# Fitting an antibody to a peptidylprolyl isomerase

The starting design is an antibody Fv that rests against its target, a peptidylprolyl isomerase from a candidate division KSB1 bacterium, mainly through CDR-H3, CDR-L1 and CDR-L2.

Starting design: VH: DVQLVESGGGLVQPGGSRKLSCAASGFTFSDSQMHWVRQAPEKGLEWVAYINRDGSKKYYADTVKGRFTISRDNPKNTLFLQMTSLRSEDTAMYYCARGRSPGVGYSGFMDVWGAGTTVTVSS VL: DIQLTQSPASLAVSLGQRVTISCRASESVDFFGQNFLQWYQQKPGQPPKLLIYAADFLESGVPARFSGSGSGTDFSLNIHPVEEDDIAMYFCQQNLEIPLTFGGGTKLEIK

Target: MKPEADHIEVQHILIGFYGSLPGQSLNRPQSEAEALAKQVFEQAQQGADFDALVRQYSNDAYPGRYKLANAGVATTEGEYDRRMMVTGFGDVAFQLEVGEIGMAAYDPEKSKYGWHIIKRLQ

The predicted pose of the binder on its target:
């Protein structure tokens, strides 16, 4: 088990589906979102320009970059508490090495918005 | 230091027009969603308008829809509110505010506010 | 539209006491366990200042004597111990749906 940093910065691609995001009308069914997320994750792991993938695919607002403070760590300006993100997001993000890419798969309890493809920037 | 400074308020007659400006500094303006919020004298806060980082999405309160236009000039770090067909109920302090969204959706919450500029609509 | 009802409209308390301000939403502001509700403080002659976001997350630089709680439709802002610097209006605000809406405000005074 890798010790977690107190502060990280990440960028992510959110792949949502019909009904998964507040304020958005997405037409793709859940099965298509899963297939798309796996395709985009493979492209990212093969070295595709991650920022370009965010622009092309993410259902979150560009650039999708977040400074996070770990649970119990005081936030600084511009940071979010890790617990503000869905549990699955934090569990992946805080286990990444800098430059590493991981995925928080959709889970109705732990990652309710869909798939998050996450790159640790710092 | 993050700072928002509103200007362009003043006295205006009913049916008149006015354009408010909000000058931003201390942060990357082009990466931020922005809001206008107003507060009538001795009243609460009323959200007026939202604009996303590149201006491709704009939302308005029903009370101002069709009369007010939010816009931004990212190279100049400036947010605008064009007001037309002004009414006495538009009399308020107008605040610009920086939005912060925790990774979901278009609307956020206002983590930085300007000091405001007053618009008074009176005969 | 989601309406927010605050109570009480005003109150006066002694220094050092606990204050609880309520905000009730006409519809749930929960989306899959995250609450889209904020608290702002507005001191006399000043713009609003963010205190609490997402119901119970304290904004950076806000004293720990402020806390938020609640979920769904019922939310509270707690201040303990109350200090003179806390004389202000307090507003809740939801950002789940457009239009964004604020509560009517609660005026806190020190007696």

Numbering is sequential along each chain, and binder residues are always marked heavy or light. Light Phe31 and heavy Val104 lie against target loop residues Pro22 and Tyr113. Light Tyr53 and light Phe57 cover a second patch around target Tyr80 and Met84, while the CDR-H3 backbone hydrogen-bonds to target Tyr66 and Tyr80. All structures and outcomes here are computed predictions, untested by experiment.

## 1. Heavy G103R/light F31I

Heavy Gly103 hydrogen-bonds through its backbone to target Tyr66, and light Phe31 touches target Ser20, Leu21, Pro22 and Tyr113. What happens when they become arginine and isoleucine?

The mutant ranks worse than the start, which remains the running best. It cannot be placed reliably on the target, so its contacts are unknown. Either the bulky arginine or the missing ring could be responsible.

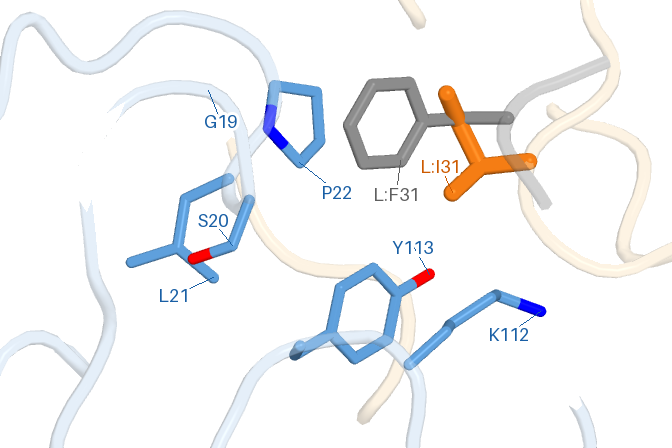
Light F31I laid onto the earlier pose, with the old side chain gray, the new one orange, and target residues including Pro22 and Tyr113 blue. Dashes in these pictures mark polar contacts in a single prediction; the discussion ignores those that don't recur across predictions.

## 2. Light F32K

Light Phe32 in CDR-L1 leans on target Lys112 and makes a backbone hydrogen bond to it. How does lysine fare here?

The predicted gain is large, and this mutant becomes the running best. Light Lys32 keeps both interactions and also reaches target Ser20 and Tyr113. CDR-H3 adds hydrogen bonds to target Asp60 and Tyr66, and heavy Asp31 meets target Pro63, though heavy Pro102 eases off target Met84. Charge pairing cannot explain a lysine beside a lysine; more likely, the long, flexible chain fits these loops better than a rigid ring.

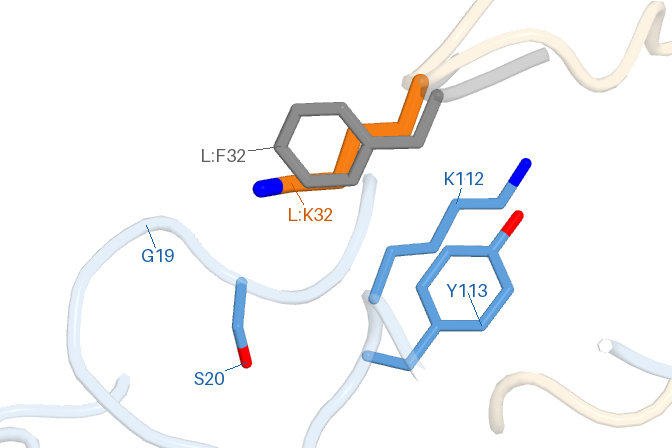
Light F32K with target Ser20, Lys112 and Tyr113.

## 3. Heavy F109I/light F31P

Heavy Phe109 only grazes target Tyr80, whereas light Phe31 spans target Ser20 to Pro22 and Tyr113. What if isoleucine and proline take their places?

This mutant scores far below the running best and is dropped. No dependable binding arrangement emerges. Proline removes a broad aromatic surface and constrains the backbone, a plausible cause, but the heavy replacement may contribute too.

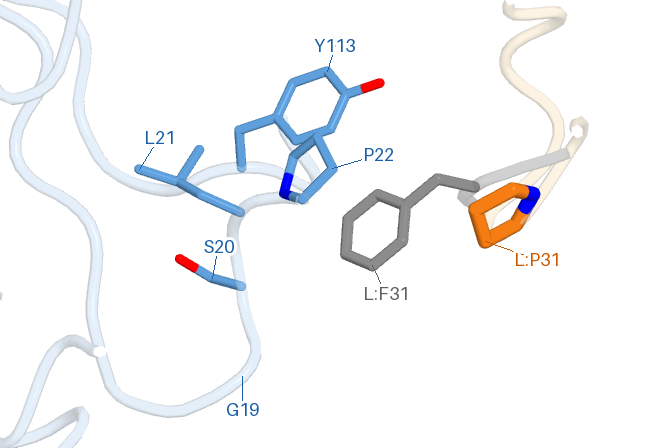
Light F31P laid onto the earlier pose, with target Ser20, Leu21, Pro22 and Tyr113.

## 4. Heavy V104N/light K32Y

Heavy Val104 sits against target Pro22 and Tyr113, and light Lys32 against target Ser20, Lys112 and Tyr113. How do asparagine and tyrosine compare?

Together they bring a large predicted loss, and neither is kept. Heavy Asn104 touches the same residues as valine, but its polar amide may suit those rings poorly. Light Tyr32 reaches only target Lys112, as phenylalanine does, and heavy Ser101 loses its hydrogen bond to target Tyr66. The two effects cannot be separated.

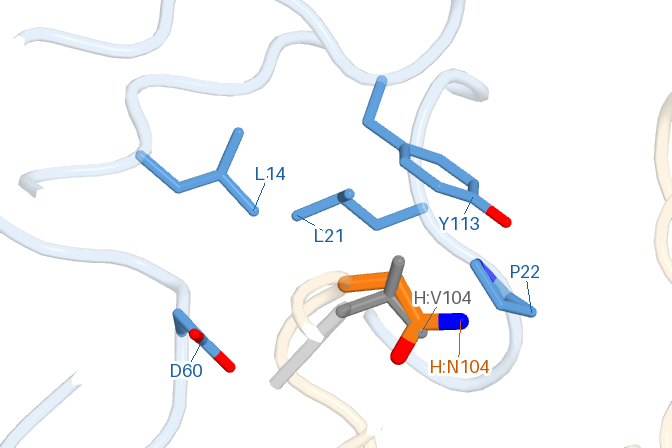
Heavy V104N with target Pro22, Asp60 and Tyr113.

## 5. Light L96F

Light Leu96 in CDR-L3 just brushes target Pro22. What does a larger, aromatic side chain do?

The mutant is expected to be a weaker binder, so leucine stays. The ring finds no lasting contact, and the heavy chain loses hydrogen bonds to target Asp60 and Tyr66 and its contact with target Pro63. The extra bulk may displace the neighboring heavy loops.

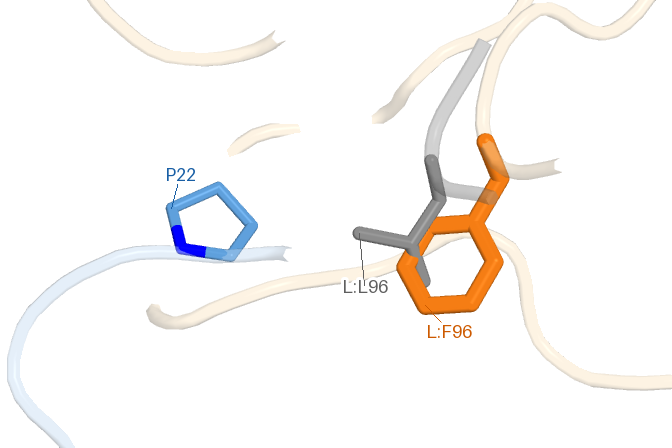
Light L96F with target Pro22.

## 6. Heavy G105V

The backbone of heavy Gly105 in CDR-H3 hydrogen-bonds to target Asp60. What follows from putting valine here?

It ranks worse than the running best and is set aside. Valine touches target Gln24, but the bond to target Asp60 disappears, as do those from heavy Ser101 to target Tyr66 and Tyr80. Glycine probably permits a loop shape that a branched residue resists.

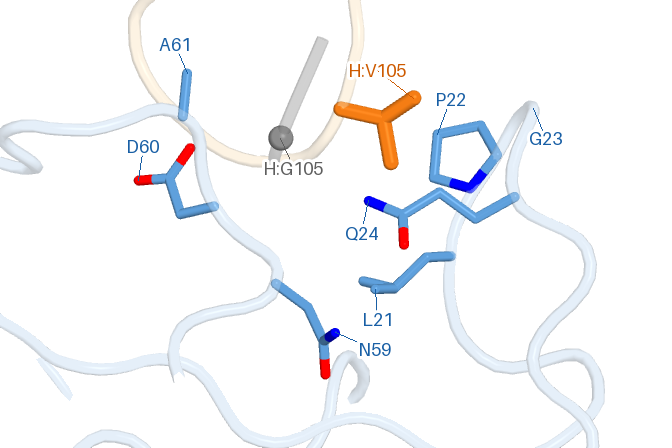
Heavy G105V with target Pro22, Gln24 and Asp60.

## 7. Light L96S

What if light Leu96, at the fringe of target Pro22, becomes a small, polar serine?

The result is a predicted loss, leaving the running best unchanged. Serine makes no stable contact, and CDR-H3 again loses hydrogen bonds to target Asp60 and Tyr66. Since larger and smaller replacements both have this effect, leucine may be sized to brace the surrounding loops.

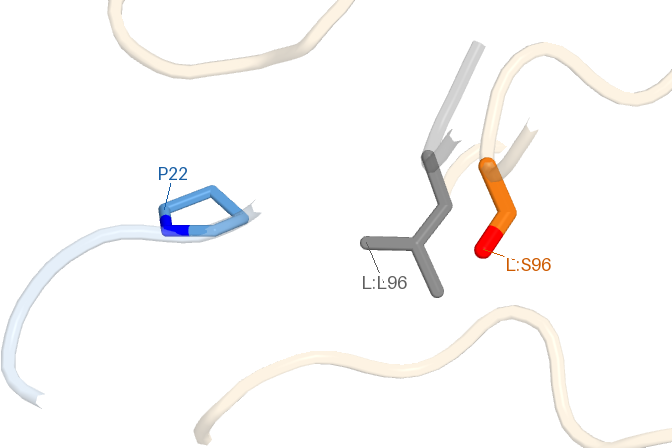
Light L96S with target Pro22.

## 8. Light K32D

Light Lys32 lies along target Ser20, Tyr113 and the positively charged Lys112. How does a negatively charged aspartate do?

This mutant is expected to be a far weaker binder, and lysine is retained. Its position on the target is too uncertain to read contacts from. Aspartate may be too short to match lysine's packing and costly to strip of water, despite the opposite charge nearby.

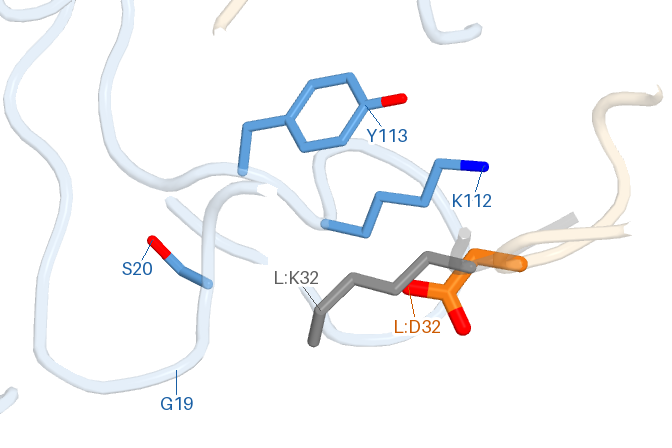
Light K32D with target Ser20, Lys112 and Tyr113.

## 9. Heavy P102M

Heavy Pro102 in CDR-H3 makes only glancing contact with target Tyr80 and Met84. What does methionine change?

The mutant scores above the running best and takes its place. Methionine merely skims target Tyr66 and Met84, and light Ala54 loses contact with target Met84, so the contacts do not explain the gain. Removing proline's backbone constraint may let the loop settle.

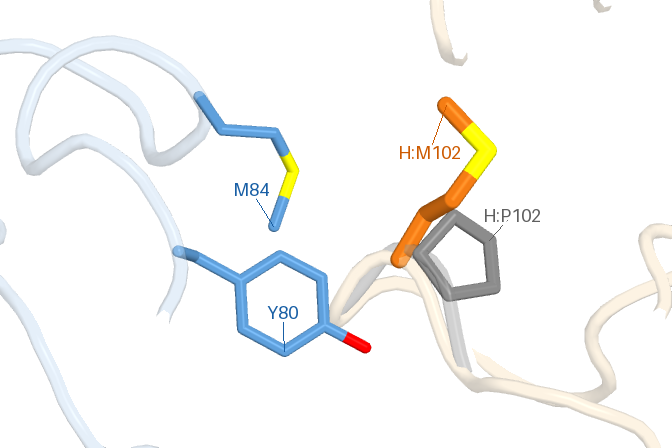
Heavy P102M with target Tyr80 and Met84.

## 10. Heavy R100E/light Y53I

Heavy Arg100 lies against target Tyr80 and hydrogen-bonds to it, while light Tyr53, a framework residue, covers target Tyr80 and Met84. How do glutamate and isoleucine serve instead?

The pair ranks worse and is discarded. Isoleucine keeps both contacts, but glutamate scarcely reaches target Tyr80, and heavy Ser101 loses its backbone bond to that residue. A looser hold on this tyrosine is the likely cause, though neither replacement is tested alone.

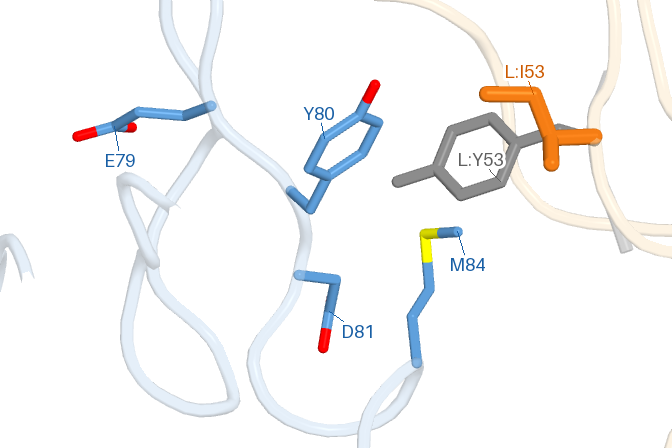
Light Y53I with target Tyr80, Asp81 and Met84.

## 11. Heavy Y106R/light G33P

Heavy Tyr106 has no consistent target contact, and light Gly33 hardly meets target Lys112. What comes of arginine and proline here?

The mutant ranks about level with the running best and is not carried forward. Arginine hydrogen-bonds to the backbone of target Gly23, and proline rests on target Val86 and Tyr113. Other contacts form too, but light Lys32 loses its packing, so gains and losses may cancel.

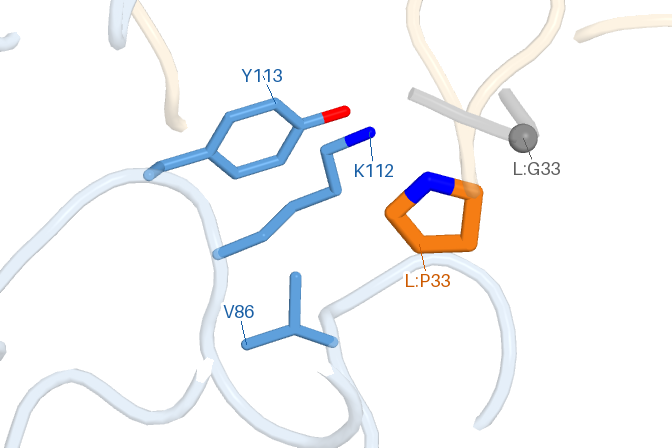
Light G33P with target Val86, Lys112 and Tyr113.

## 12. Heavy G103H

Heavy Gly103 offers target Tyr66 a backbone hydrogen bond. What happens when histidine adds a ring there?

There is no clear predicted change, and glycine stays. Histidine fits against target Tyr66 and Met85 and bonds to the backbone of target Val86, while heavy Ser101 loses hydrogen bonds to target Asp60 and Tyr66. The site seems to have room, but filling it trades one set of interactions for another.

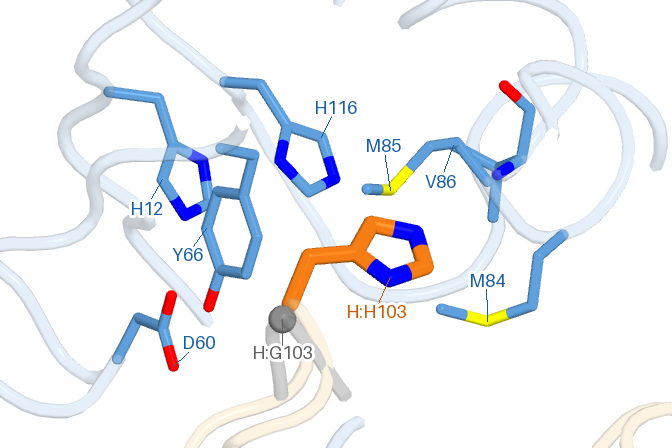
Heavy G103H with target Tyr66, Met85 and Val86.

## 13. Heavy R53Y/light Q34M

Heavy Arg53 in CDR-H2 touches target Tyr62 and sits close to target Arg55, on a helix. Light Gln34 hydrogen-bonds to target Tyr113. Where do tyrosine and methionine leave the design?

They yield a predicted gain, and both join the running best. Heavy Tyr53 stays against target Tyr62 and hydrogen-bonds to target Arg55. Light Met34 gives up glutamine's bond and only grazes target Met84 and Tyr113. Relief of repulsion between the arginines is a plausible reason, but neither replacement can be credited alone.

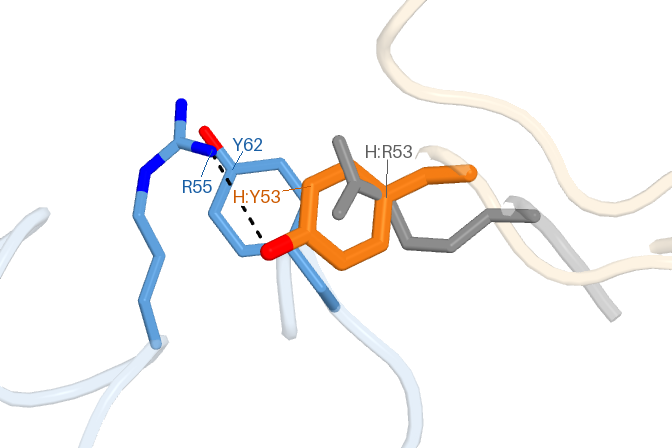
Heavy R53Y with target Arg55 and Tyr62.

## 14. Heavy Y106L

Heavy Tyr106 in CDR-H3 still has no settled partner on the target. How does leucine compare?

It scores about the same, so tyrosine remains. Leucine only brushes target Gln24, suggesting that neither side chain adds much to the interface.

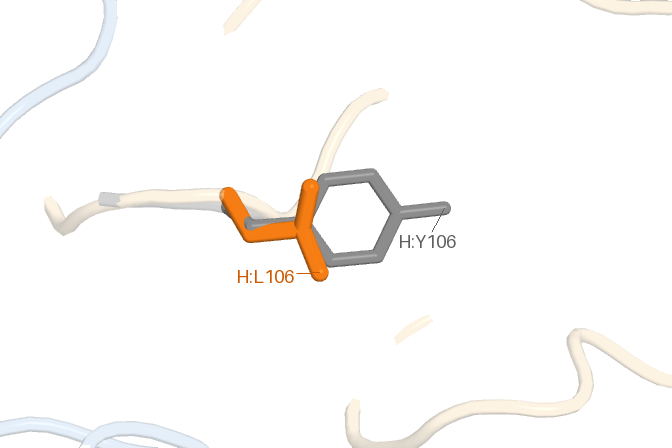
Heavy Y106L, with no target residue close enough to draw.

## 15. Heavy D31F

Heavy Asp31 in CDR-H1 rests on target Pro63. What does a hydrophobic phenylalanine do here?

The ranking hardly moves, and the running best stands. The ring touches both target Tyr62 and Pro63, but this contact may be too peripheral to matter.

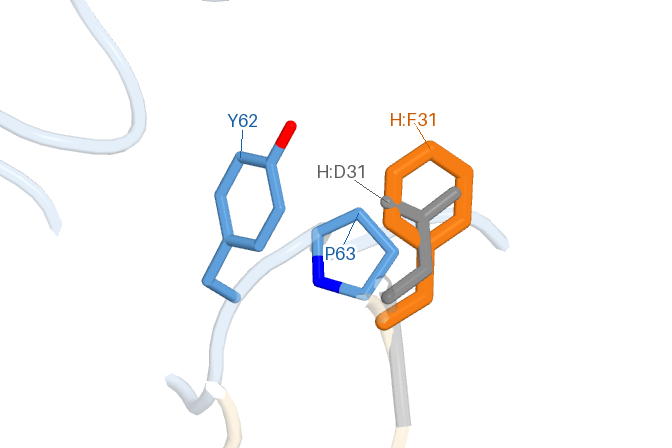
Heavy D31F with target Tyr62 and Pro63.

## 16. Heavy D31S

What if heavy Asp31, beside target Pro63, becomes a small, uncharged serine?

Neither a gain nor a loss is predicted, and aspartate is kept. Serine preserves the contact, which apparently does not depend on charge.

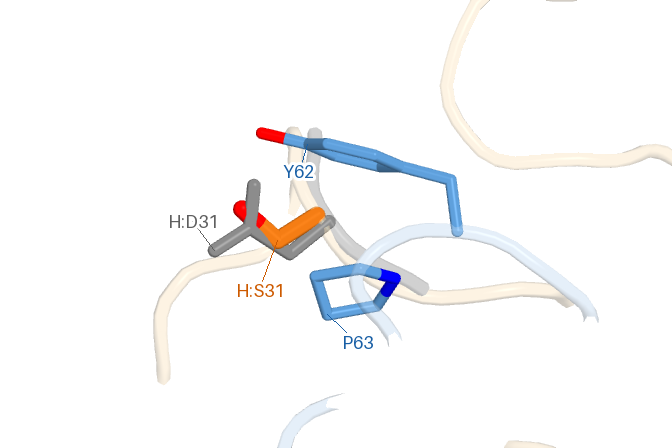
Heavy D31S with target Tyr62 and Pro63.

## 17. Heavy D31E

Heavy Asp31 meets target Pro63 with a short acidic side chain. How does the longer glutamate fare?

The mutant ranks alongside the running best and is not adopted. Glutamate touches target Tyr62 and Pro63 and forms a salt bridge with target Arg65. If that bridge is exposed to water it may add little, in keeping with this position's tolerance of very different residues.

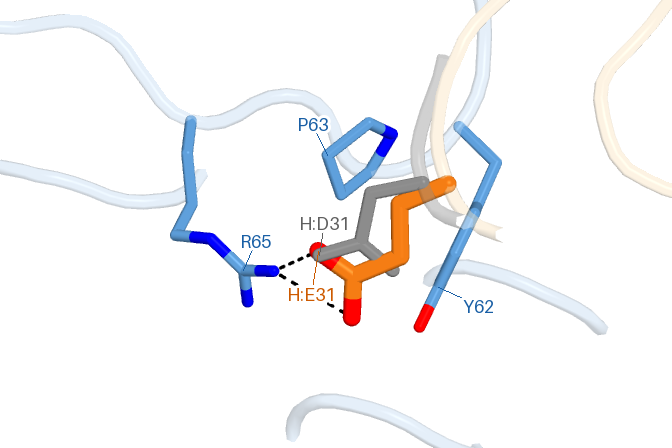
Heavy D31E with target Tyr62, Pro63 and Arg65.

## What this target wants from a binder

The overall best is mutant 13, which carries heavy R53Y/P102M and light F32K/Q34M. It is expected to be a far stronger binder than the start, and its interface is predicted with confidence.

Final design: VH: DVQLVESGGGLVQPGGSRKLSCAASGFTFSDSQMHWVRQAPEKGLEWVAYINYDGSKKYYADTVKGRFTISRDNPKNTLFLQMTSLRSEDTAMYYCARGRSMGVGYSGFMDVWGAGTTVTVSS VL: DIQLTQSPASLAVSLGQRVTISCRASESVDFKGMNFLQWYQQKPGQPPKLLIYAADFLESGVPARFSGSGSGTDFSLNIHPVEEDDIAMYFCQQNLEIPLTFGGGTKLEIK

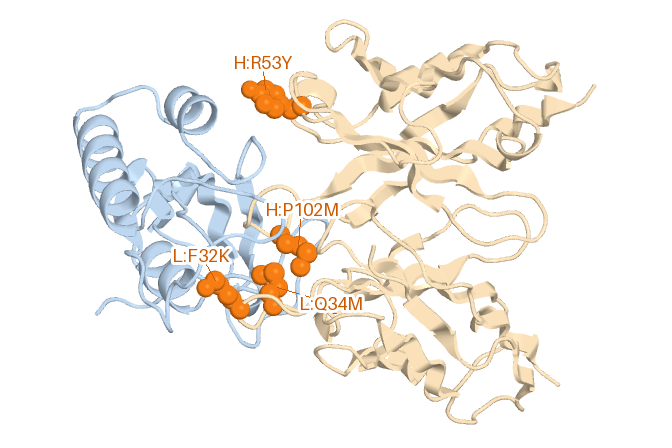
The final complex, with the target pale blue, the binder pale orange, and side chains that differ from the start as orange spheres.

Around target Pro22, Lys112 and Tyr113, the predictions favor a long, flexible lysine at light 32, the clearest single gain, and a medium-sized hydrophobic leucine at light 96. Aromatic light Phe31 and nonpolar heavy Val104 also appear to suit this patch, though that evidence comes from paired replacements.

Toward target Asp60, Tyr66 and Tyr80, they favor a CDR-H3 that keeps its hydrogen bonds, with glycine at heavy 105 and methionine over proline at heavy 102. Heavy Arg100 and the rings of light Tyr53 and light Phe57 hold the patch around target Tyr80 and Met84. Beside target Arg55, a neutral hydrogen-bonding tyrosine at heavy 53 is favored, at least together with light Met34. Heavy 31 and heavy 106 tolerate the changes tried without benefit.

The predictions argue against aspartate or an aromatic ring at light 32, phenylalanine or serine at light 96, valine at heavy 105, and probably the loss of light Phe31 or heavy Arg100. Added contacts alone do not ensure a predicted gain, especially when they displace the hydrogen bonds of CDR-H3.